# Mutating a helical minibinder against a DUF4440 domain-containing protein

The surface this binder covers on its target, a DUF4440 domain-containing protein from an unclassified Pseudonocardia, is a set of beta strands and their adjoining loops. It mixes leucines, valines and prolines with aromatic and charged side chains.

Target sequence: MVMNPTLADPSPGAALIHALAGADRDAARGLLAPDLVFRALLPPLVVELDDRERVLDLLAGWFPPGGVEELEEVGSGTVLDRHRVSYRVRWHDAAGDRFVFEQQAYYDVGDAGITWMHLLCTGHRSLPEKGER

The binder has 64 residues and three helices, and starts as: MDPSYEVYESMMRLIRKYDLDGLLEAFQEADEVVDLSEFSSPEEKAAAMLKALEEKAEELKRAR

The predicted pose of the binder on its target:
Amino acid sequence: MVMNPTLADPSPGAALIHALAGADRDAARGLLAPDLVFRALLPPLVVELDDRERVLDLLAGWFPPGGVEELEEVGSGTVLDRHRVSYRVRWHDAAGDRFVFEQQAYYDVGDAGITWMHLLCTGHRSLPEKGER
Amino acid sequence: MDPSYEVYESMMRLIRKYDLDGLLEAFQEADEVVDLSEFSSPEEKAAAMLKALEEKAEELKRAR
């Protein structure tokens, strides 16, 4: 049976971000190849990983369970010959401090999931209390 | 002065200056030309990538 792409909700990258925002680590794990190559440009450094569980640890740390307030501007498509995903996340930590970040990534997909991903991140920015929304 | 603040401000300036697809294309091109093994620290790697990213983004903007 051939899956109809126009009936599928998100690309693998978008599915990954939705899984992370919903704290569904098993779904997120299923979207990543076990030996994926991962790189992130984060202020002030570059992170390089080649272990799915370490990638999940990094990404899950940005989507605390029960703390995600909004997942915005989720976009998918292609850039050059690779897949892309982009999004903005507003969230709060256990102390109630609020943050926002934006990320963009391009990636490849193989038989076992995402095999390669490079991510560009704005870094986390603190938000004032929303009294003046 | 916090070096991470400078990187953050540079990134936000680039995001605002270029459309999303152009920034990712520039990022991919920068990623292809920068050899991270030439740099000794994660911070130097980030600075090199940001410099290349801005250069590629400018090239793409001028080509349009």

All structures and outcomes here are computed rather than measured, so real binding may differ. Each variant mutates the parent sequence, meaning the best binder so far, and is compared with it.

## A46F

Ala46, on binder helix 3, touches only target Leu45. Predicted binding after A46F: improved.

Phe46 reaches target Leu41, Pro43, Pro44, Leu45 and Val46. The ring probably buries a nonpolar patch that a methyl group leaves mostly uncovered. A46F carries forward.

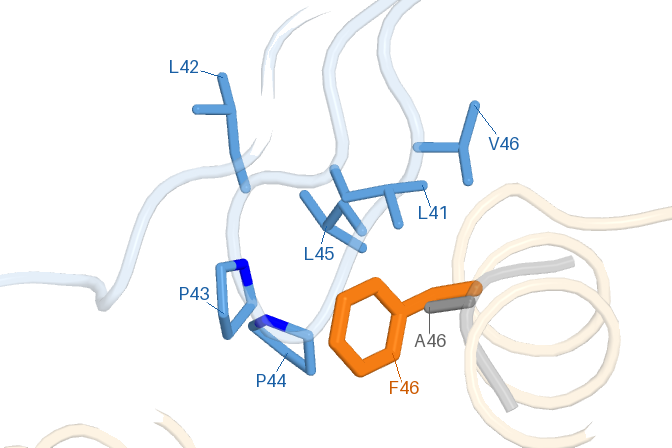
A46F beside target Leu41 through Val46, with the old side chain gray, the new one orange and target residues blue. Throughout, dashed lines are the polar contacts of just the one model drawn; only those that persist from model to model count as bonds in the text.

## M11Q and L23H

Binder Met11 on helix 1 lies against target Pro43, Leu120 and Thr122, and binder Leu23 on helix 2 also meets Leu120. Following M11Q and L23H, the target is expected to be bound far worse than by the parent sequence.

No reliable complex emerges. Putting polar groups around a leucine plausibly costs hydrophobic packing, but I can't separate the two mutations.

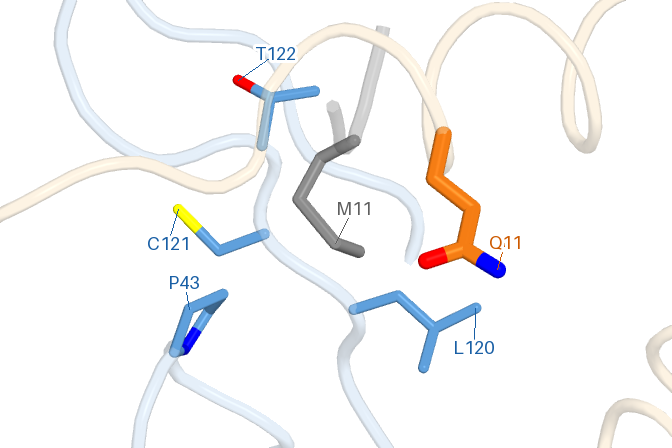
M11Q with target Pro43, Leu120, Cys121 and Thr122.

## Y8L

Tyr8, on binder helix 1, spans target Val100, Thr122, His124 and Arg125. Here's my read on Y8L: probably a loss in predicted affinity.

Leu8 only grazes Thr122, and neighbouring contacts along the helix shift. Leucine seems too short to cover this loop as the ring does.

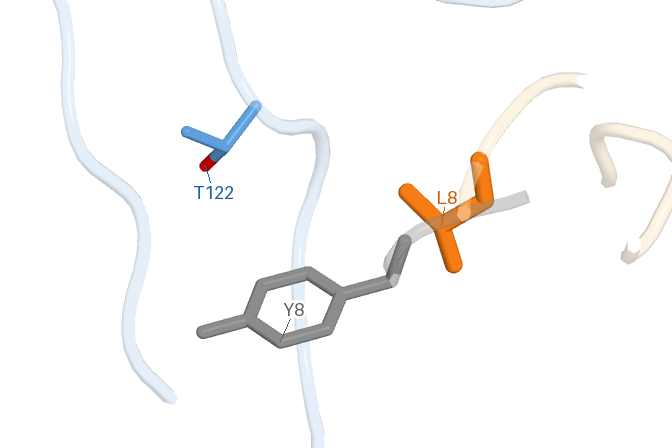
Y8L near target Thr122, with the old binder laid onto the new pose.

## F46R

Binder Phe46 covers target Leu41 and Pro43 through Val46. Modelled binding after F46R: reduced.

Arg46 hydrogen bonds to the backbone of target Leu42 and Pro43 and still touches both prolines and Leu45, but loses Leu41 and Val46. The new bonds apparently don't repay the lost packing and the cost of stripping water from a charge.

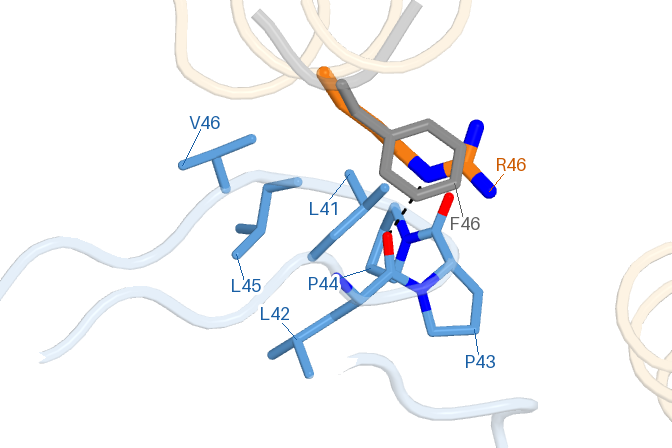
F46R beside target Leu41 through Val46.

## D31Y and L36Y

Asp31, on binder helix 2, forms a salt bridge with target Arg39 and hydrogen bonds with Tyr106 and His118. Leu36, in a binder loop, touches target Arg39 and Glu48. With both changed to tyrosine, the target is predicted to be bound far worse than by the parent sequence.

The binder can't be placed with confidence. Crowding by two rings and loss of the carboxylate are both plausible causes, and either mutation could be responsible.

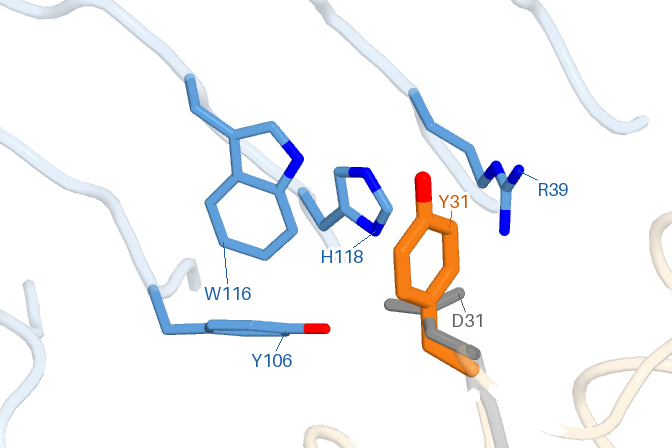
D31Y with target Arg39, Tyr106, Trp116 and His118, the variant laid onto the parent's pose.

## S4L

Ser4, near the start of binder helix 1, just brushes target His124. My read on S4L: probably no real difference in predicted affinity.

Leu4 meets target Pro44, while binder Tyr8 trades target Val100 and Thr122 for Pro43 and Gly123. The gains and losses may cancel. Ser4 stays.

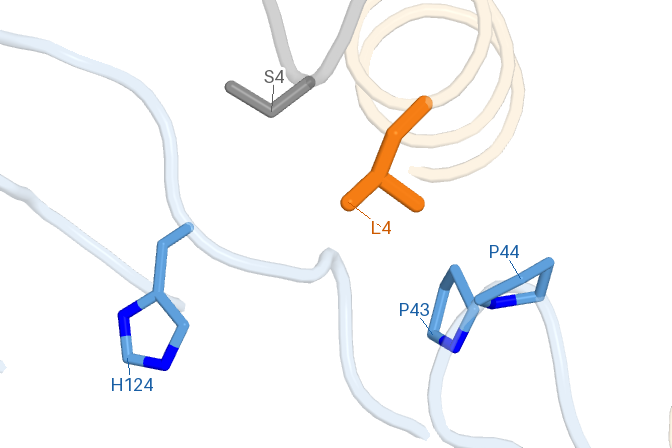
S4L with target Pro43, Pro44 and His124.

## Q28F

Gln28, on binder helix 2, hydrogen bonds to target Arg82 and rests against Tyr106. Computed binding after Q28F: reduced.

Phe28 contacts target Leu80, Arg82 and Tyr106 but cannot make the hydrogen bond. Its rigid ring may fit this partly polar spot too poorly to compensate.

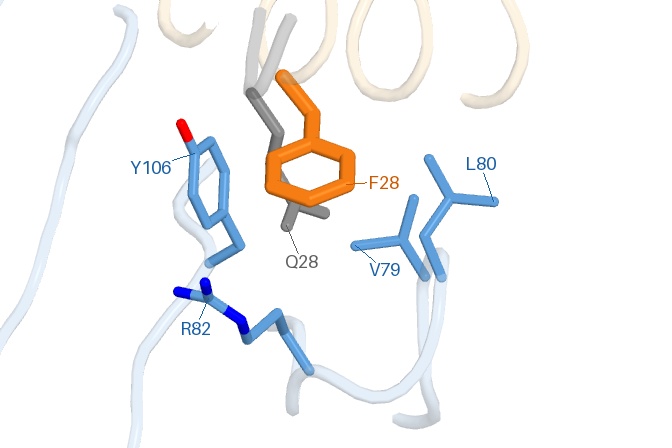
Q28F with target Val79, Leu80, Arg82 and Tyr106.

## L20P and Q28L

Leu20, at the start of binder helix 2, touches target Arg84, Ser86 and Gln104, while binder Gln28 meets target Arg82 and Tyr106. Following L20P and Q28L, the target is expected to be bound better than by the parent sequence.

Pro20 keeps Arg84 and makes a backbone hydrogen bond to Tyr106, and Leu28 reaches target Trp116. Binder Arg16 gains a salt bridge with target Glu102, though near the like-charged Arg88, and binder Asp21 loses its bridge to Arg84.

Proline is often comfortable in a helix's first turn, and leucine suits a tryptophan face, so either might contribute. Both carry forward.

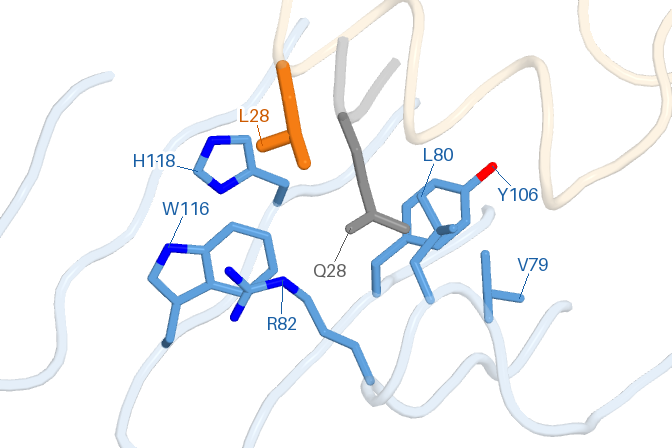
Q28L with target residues including Arg82, Tyr106, Trp116 and His118.

## F46L

Binder Phe46 still sits on target Leu41 and Pro43 through Val46. My read on F46L: probably a large loss in predicted affinity.

Leu46 touches the same residues, so its contacts alone don't explain the drop. Helix 1 contacts also shift, hinting that the smaller side chain seats the binder differently.

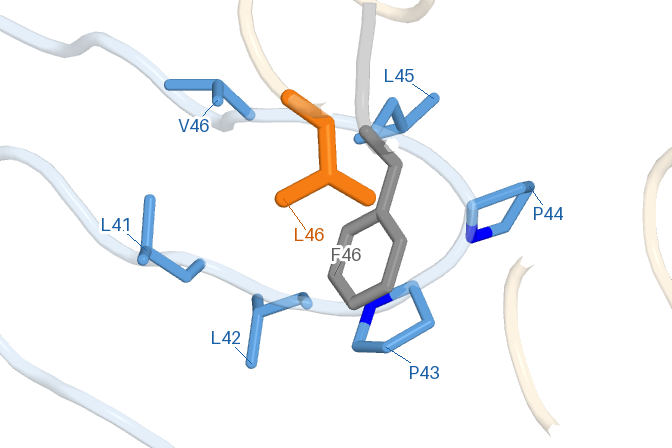
F46L beside target Leu41 through Val46.

## I15V

Ile15, on binder helix 1, lightly touches target Glu102, Gln104, Leu120 and Thr122. Predicted binding after I15V: sharply reduced.

Val15 settles against Thr122. Elsewhere some contacts form, while binder Leu24 loses target Leu80, and binder Leu36 and Met49 lose target Val46. Ile15 may help hold the helices in position, but the local contacts don't account for so large an effect.

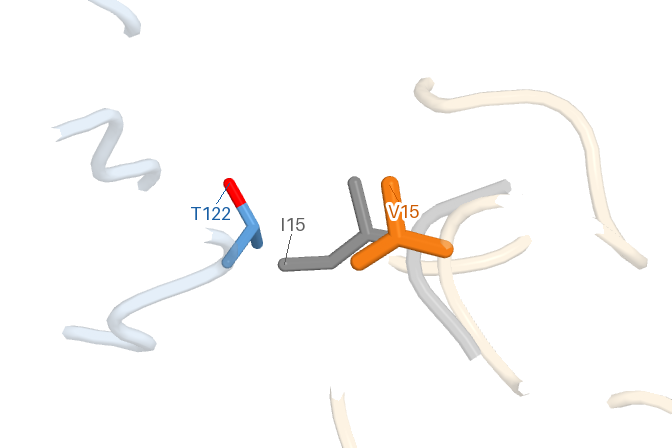
I15V near target Thr122, with the old binder laid onto the new pose.

## E25S

Glu25, on binder helix 2, only skims target Leu80. Following E25S, the target is predicted to be bound far worse than by the parent sequence.

There is no dependable pose to inspect, and that marginal contact explains little. Serine's lower helix propensity or the lost charge might matter.

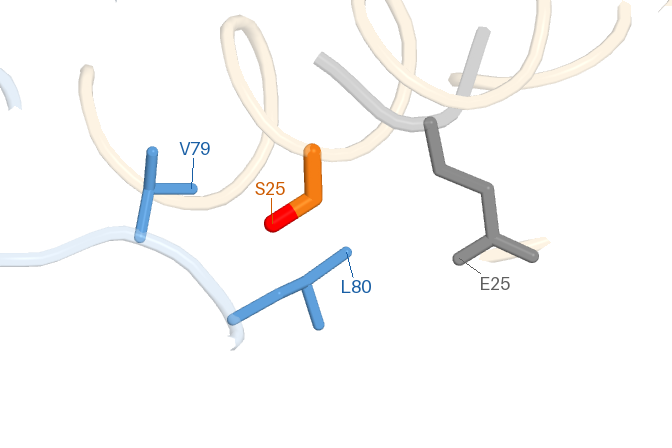
E25S with target Val79 and Leu80.

## L36I and M49A

Binder Leu36 touches target Val46, and Met49 on binder helix 3 touches target Leu41 and Val46. My read on L36I with M49A: probably a loss in modelled affinity.

Ile36 keeps its contact, whereas Ala49 hardly reaches either partner. I suspect the lost methionine packing, though neither mutation is tested alone.

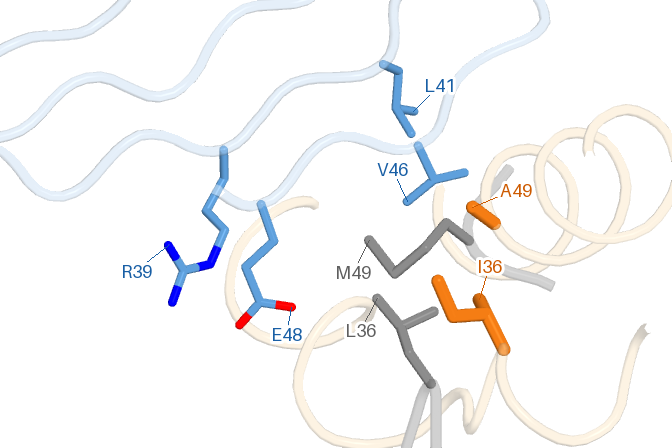
M49A and L36I with target Arg39, Leu41, Val46 and Glu48.

## D21E

Asp21, on binder helix 2, now rests against target Val79. Computed binding after D21E: improved.

Glu21 touches both Val79 and Leu80 of the target. The extra methylene likely extends the packing while keeping the charge. D21E carries forward.

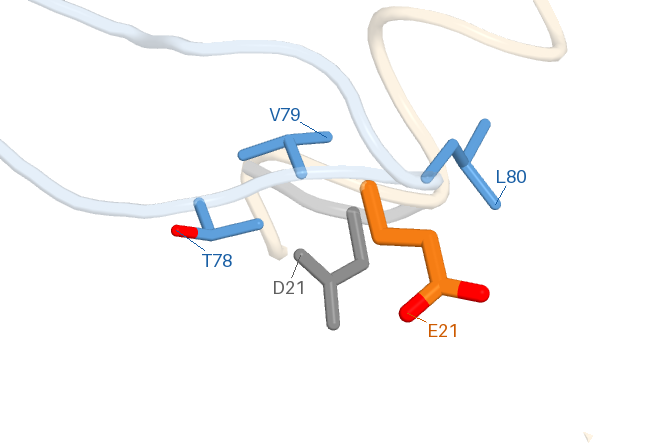
D21E with target Thr78, Val79 and Leu80.

## F46A

This reversion removes the binder ring that covers target Leu41 and Pro43 through Val46. Following F46A, the target is expected to be bound far worse than by the parent sequence.

Ala46 retains only Pro44 and Leu45, and binder Phe27 loses target Leu41. The later mutations apparently can't stand in for the ring.

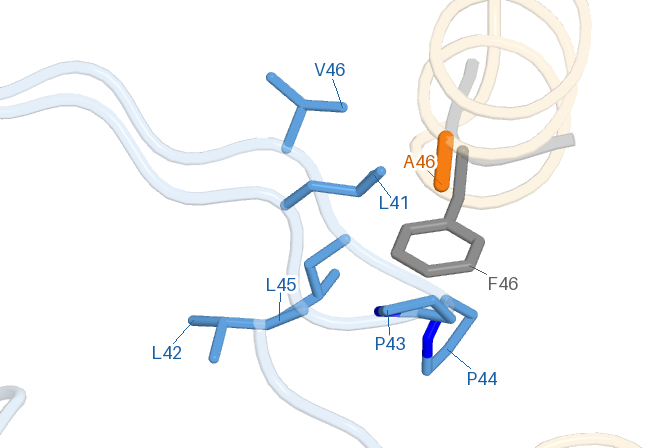
F46A beside target Leu41 through Val46.

## F46Q

Here glutamine replaces binder Phe46 on that same nonpolar patch. My read on F46Q: probably a large loss in predicted affinity.

Gln46 touches only target Pro43 and Pro44. A polar amide is presumably a poor partner for the leucines and valine.

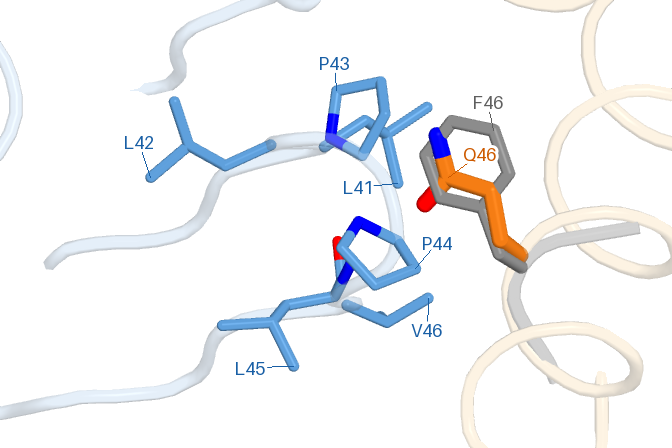
F46Q beside target Leu41 through Val46.

## D31E and F46A

Binder Asp31 has its salt bridge with target Arg39, and binder Phe46 covers the patch around target Pro43 and Pro44. Modelled binding after D31E with F46A: greatly reduced.

Glu31 keeps the bridge and adds hydrogen bonds to target Tyr106 and His118, while Ala46 touches only target Leu45. F46A alone gives a large predicted loss, so it probably accounts for this one.

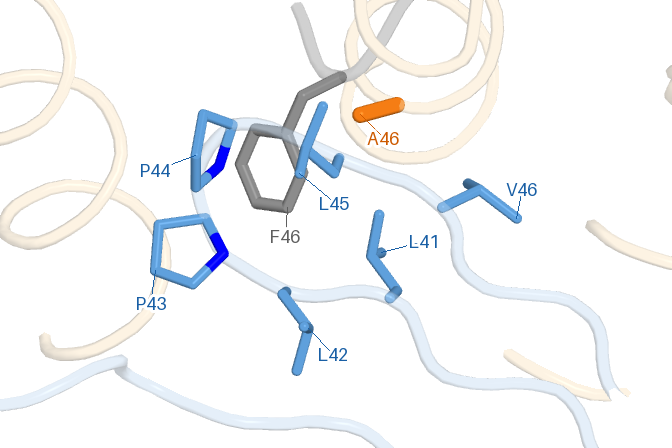
F46A in the double mutant, beside target Leu41 through Val46.

## D31E

Now binder Asp31, paired with target Arg39, is mutated with Phe46 left in place. Following D31E, the target is predicted to be bound better than by the parent sequence.

Glu31 lies against Arg39, without the salt bridge, and hydrogen bonds to target His118. Longer reach is the likely benefit, one that F46A seems to mask in the double mutant. D31E is kept.

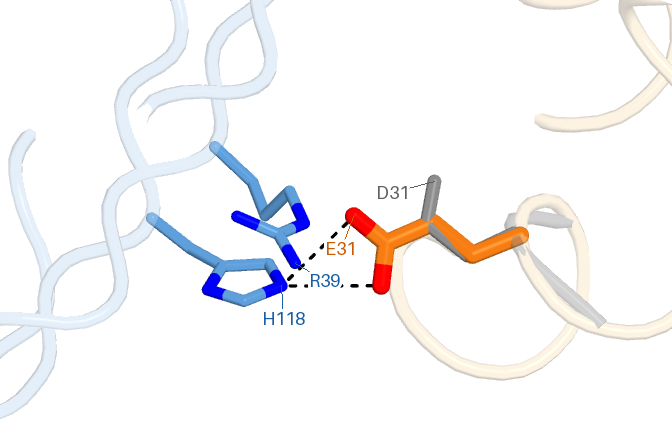
D31E with target Arg39 and His118.

## The final design and what this target wants

The best design combines L20P, D21E, Q28L, D31E and A46F. It has a confidently modelled interface and is predicted to bind far better than the start.

Final sequence: MDPSYEVYESMMRLIRKYDPEGLLEAFLEAEEVVDLSEFSSPEEKFAAMLKALEEKAEELKRAR

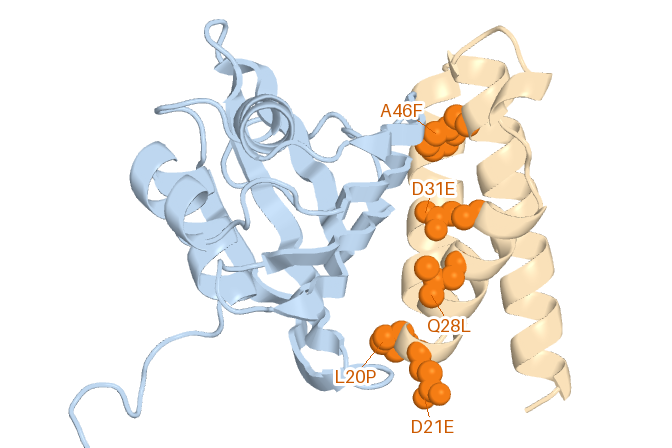
The final complex, with the target pale blue, the binder pale orange and side chains that differ from the start as orange spheres.

The predictions most clearly favor phenylalanine at binder position 46, covering target Leu41 and Pro43 through Val46, with binder Met49 alongside. On helix 2 they favor glutamate over aspartate at 21, reaching target Val79 and Leu80, and at 31, reaching target Arg39 and His118. Binder Pro20 and Leu28 are favored as a pair, with the leucine on target Trp116.

The rest of the modelled interface includes aromatic binder Tyr8 against target Thr122 and Arg125, and nonpolar binder Met11, Leu23 and Phe27 around target Leu120, though Phe27 is untested.

The predictions argue against alanine, leucine, glutamine or arginine at binder position 46, leucine at 8, phenylalanine at 28, the polar pair at 11 and 23, and paired tyrosines at 31 and 36. They also favor keeping binder Ile15 and Glu25, since a residue with little target contact is not necessarily safe to shorten.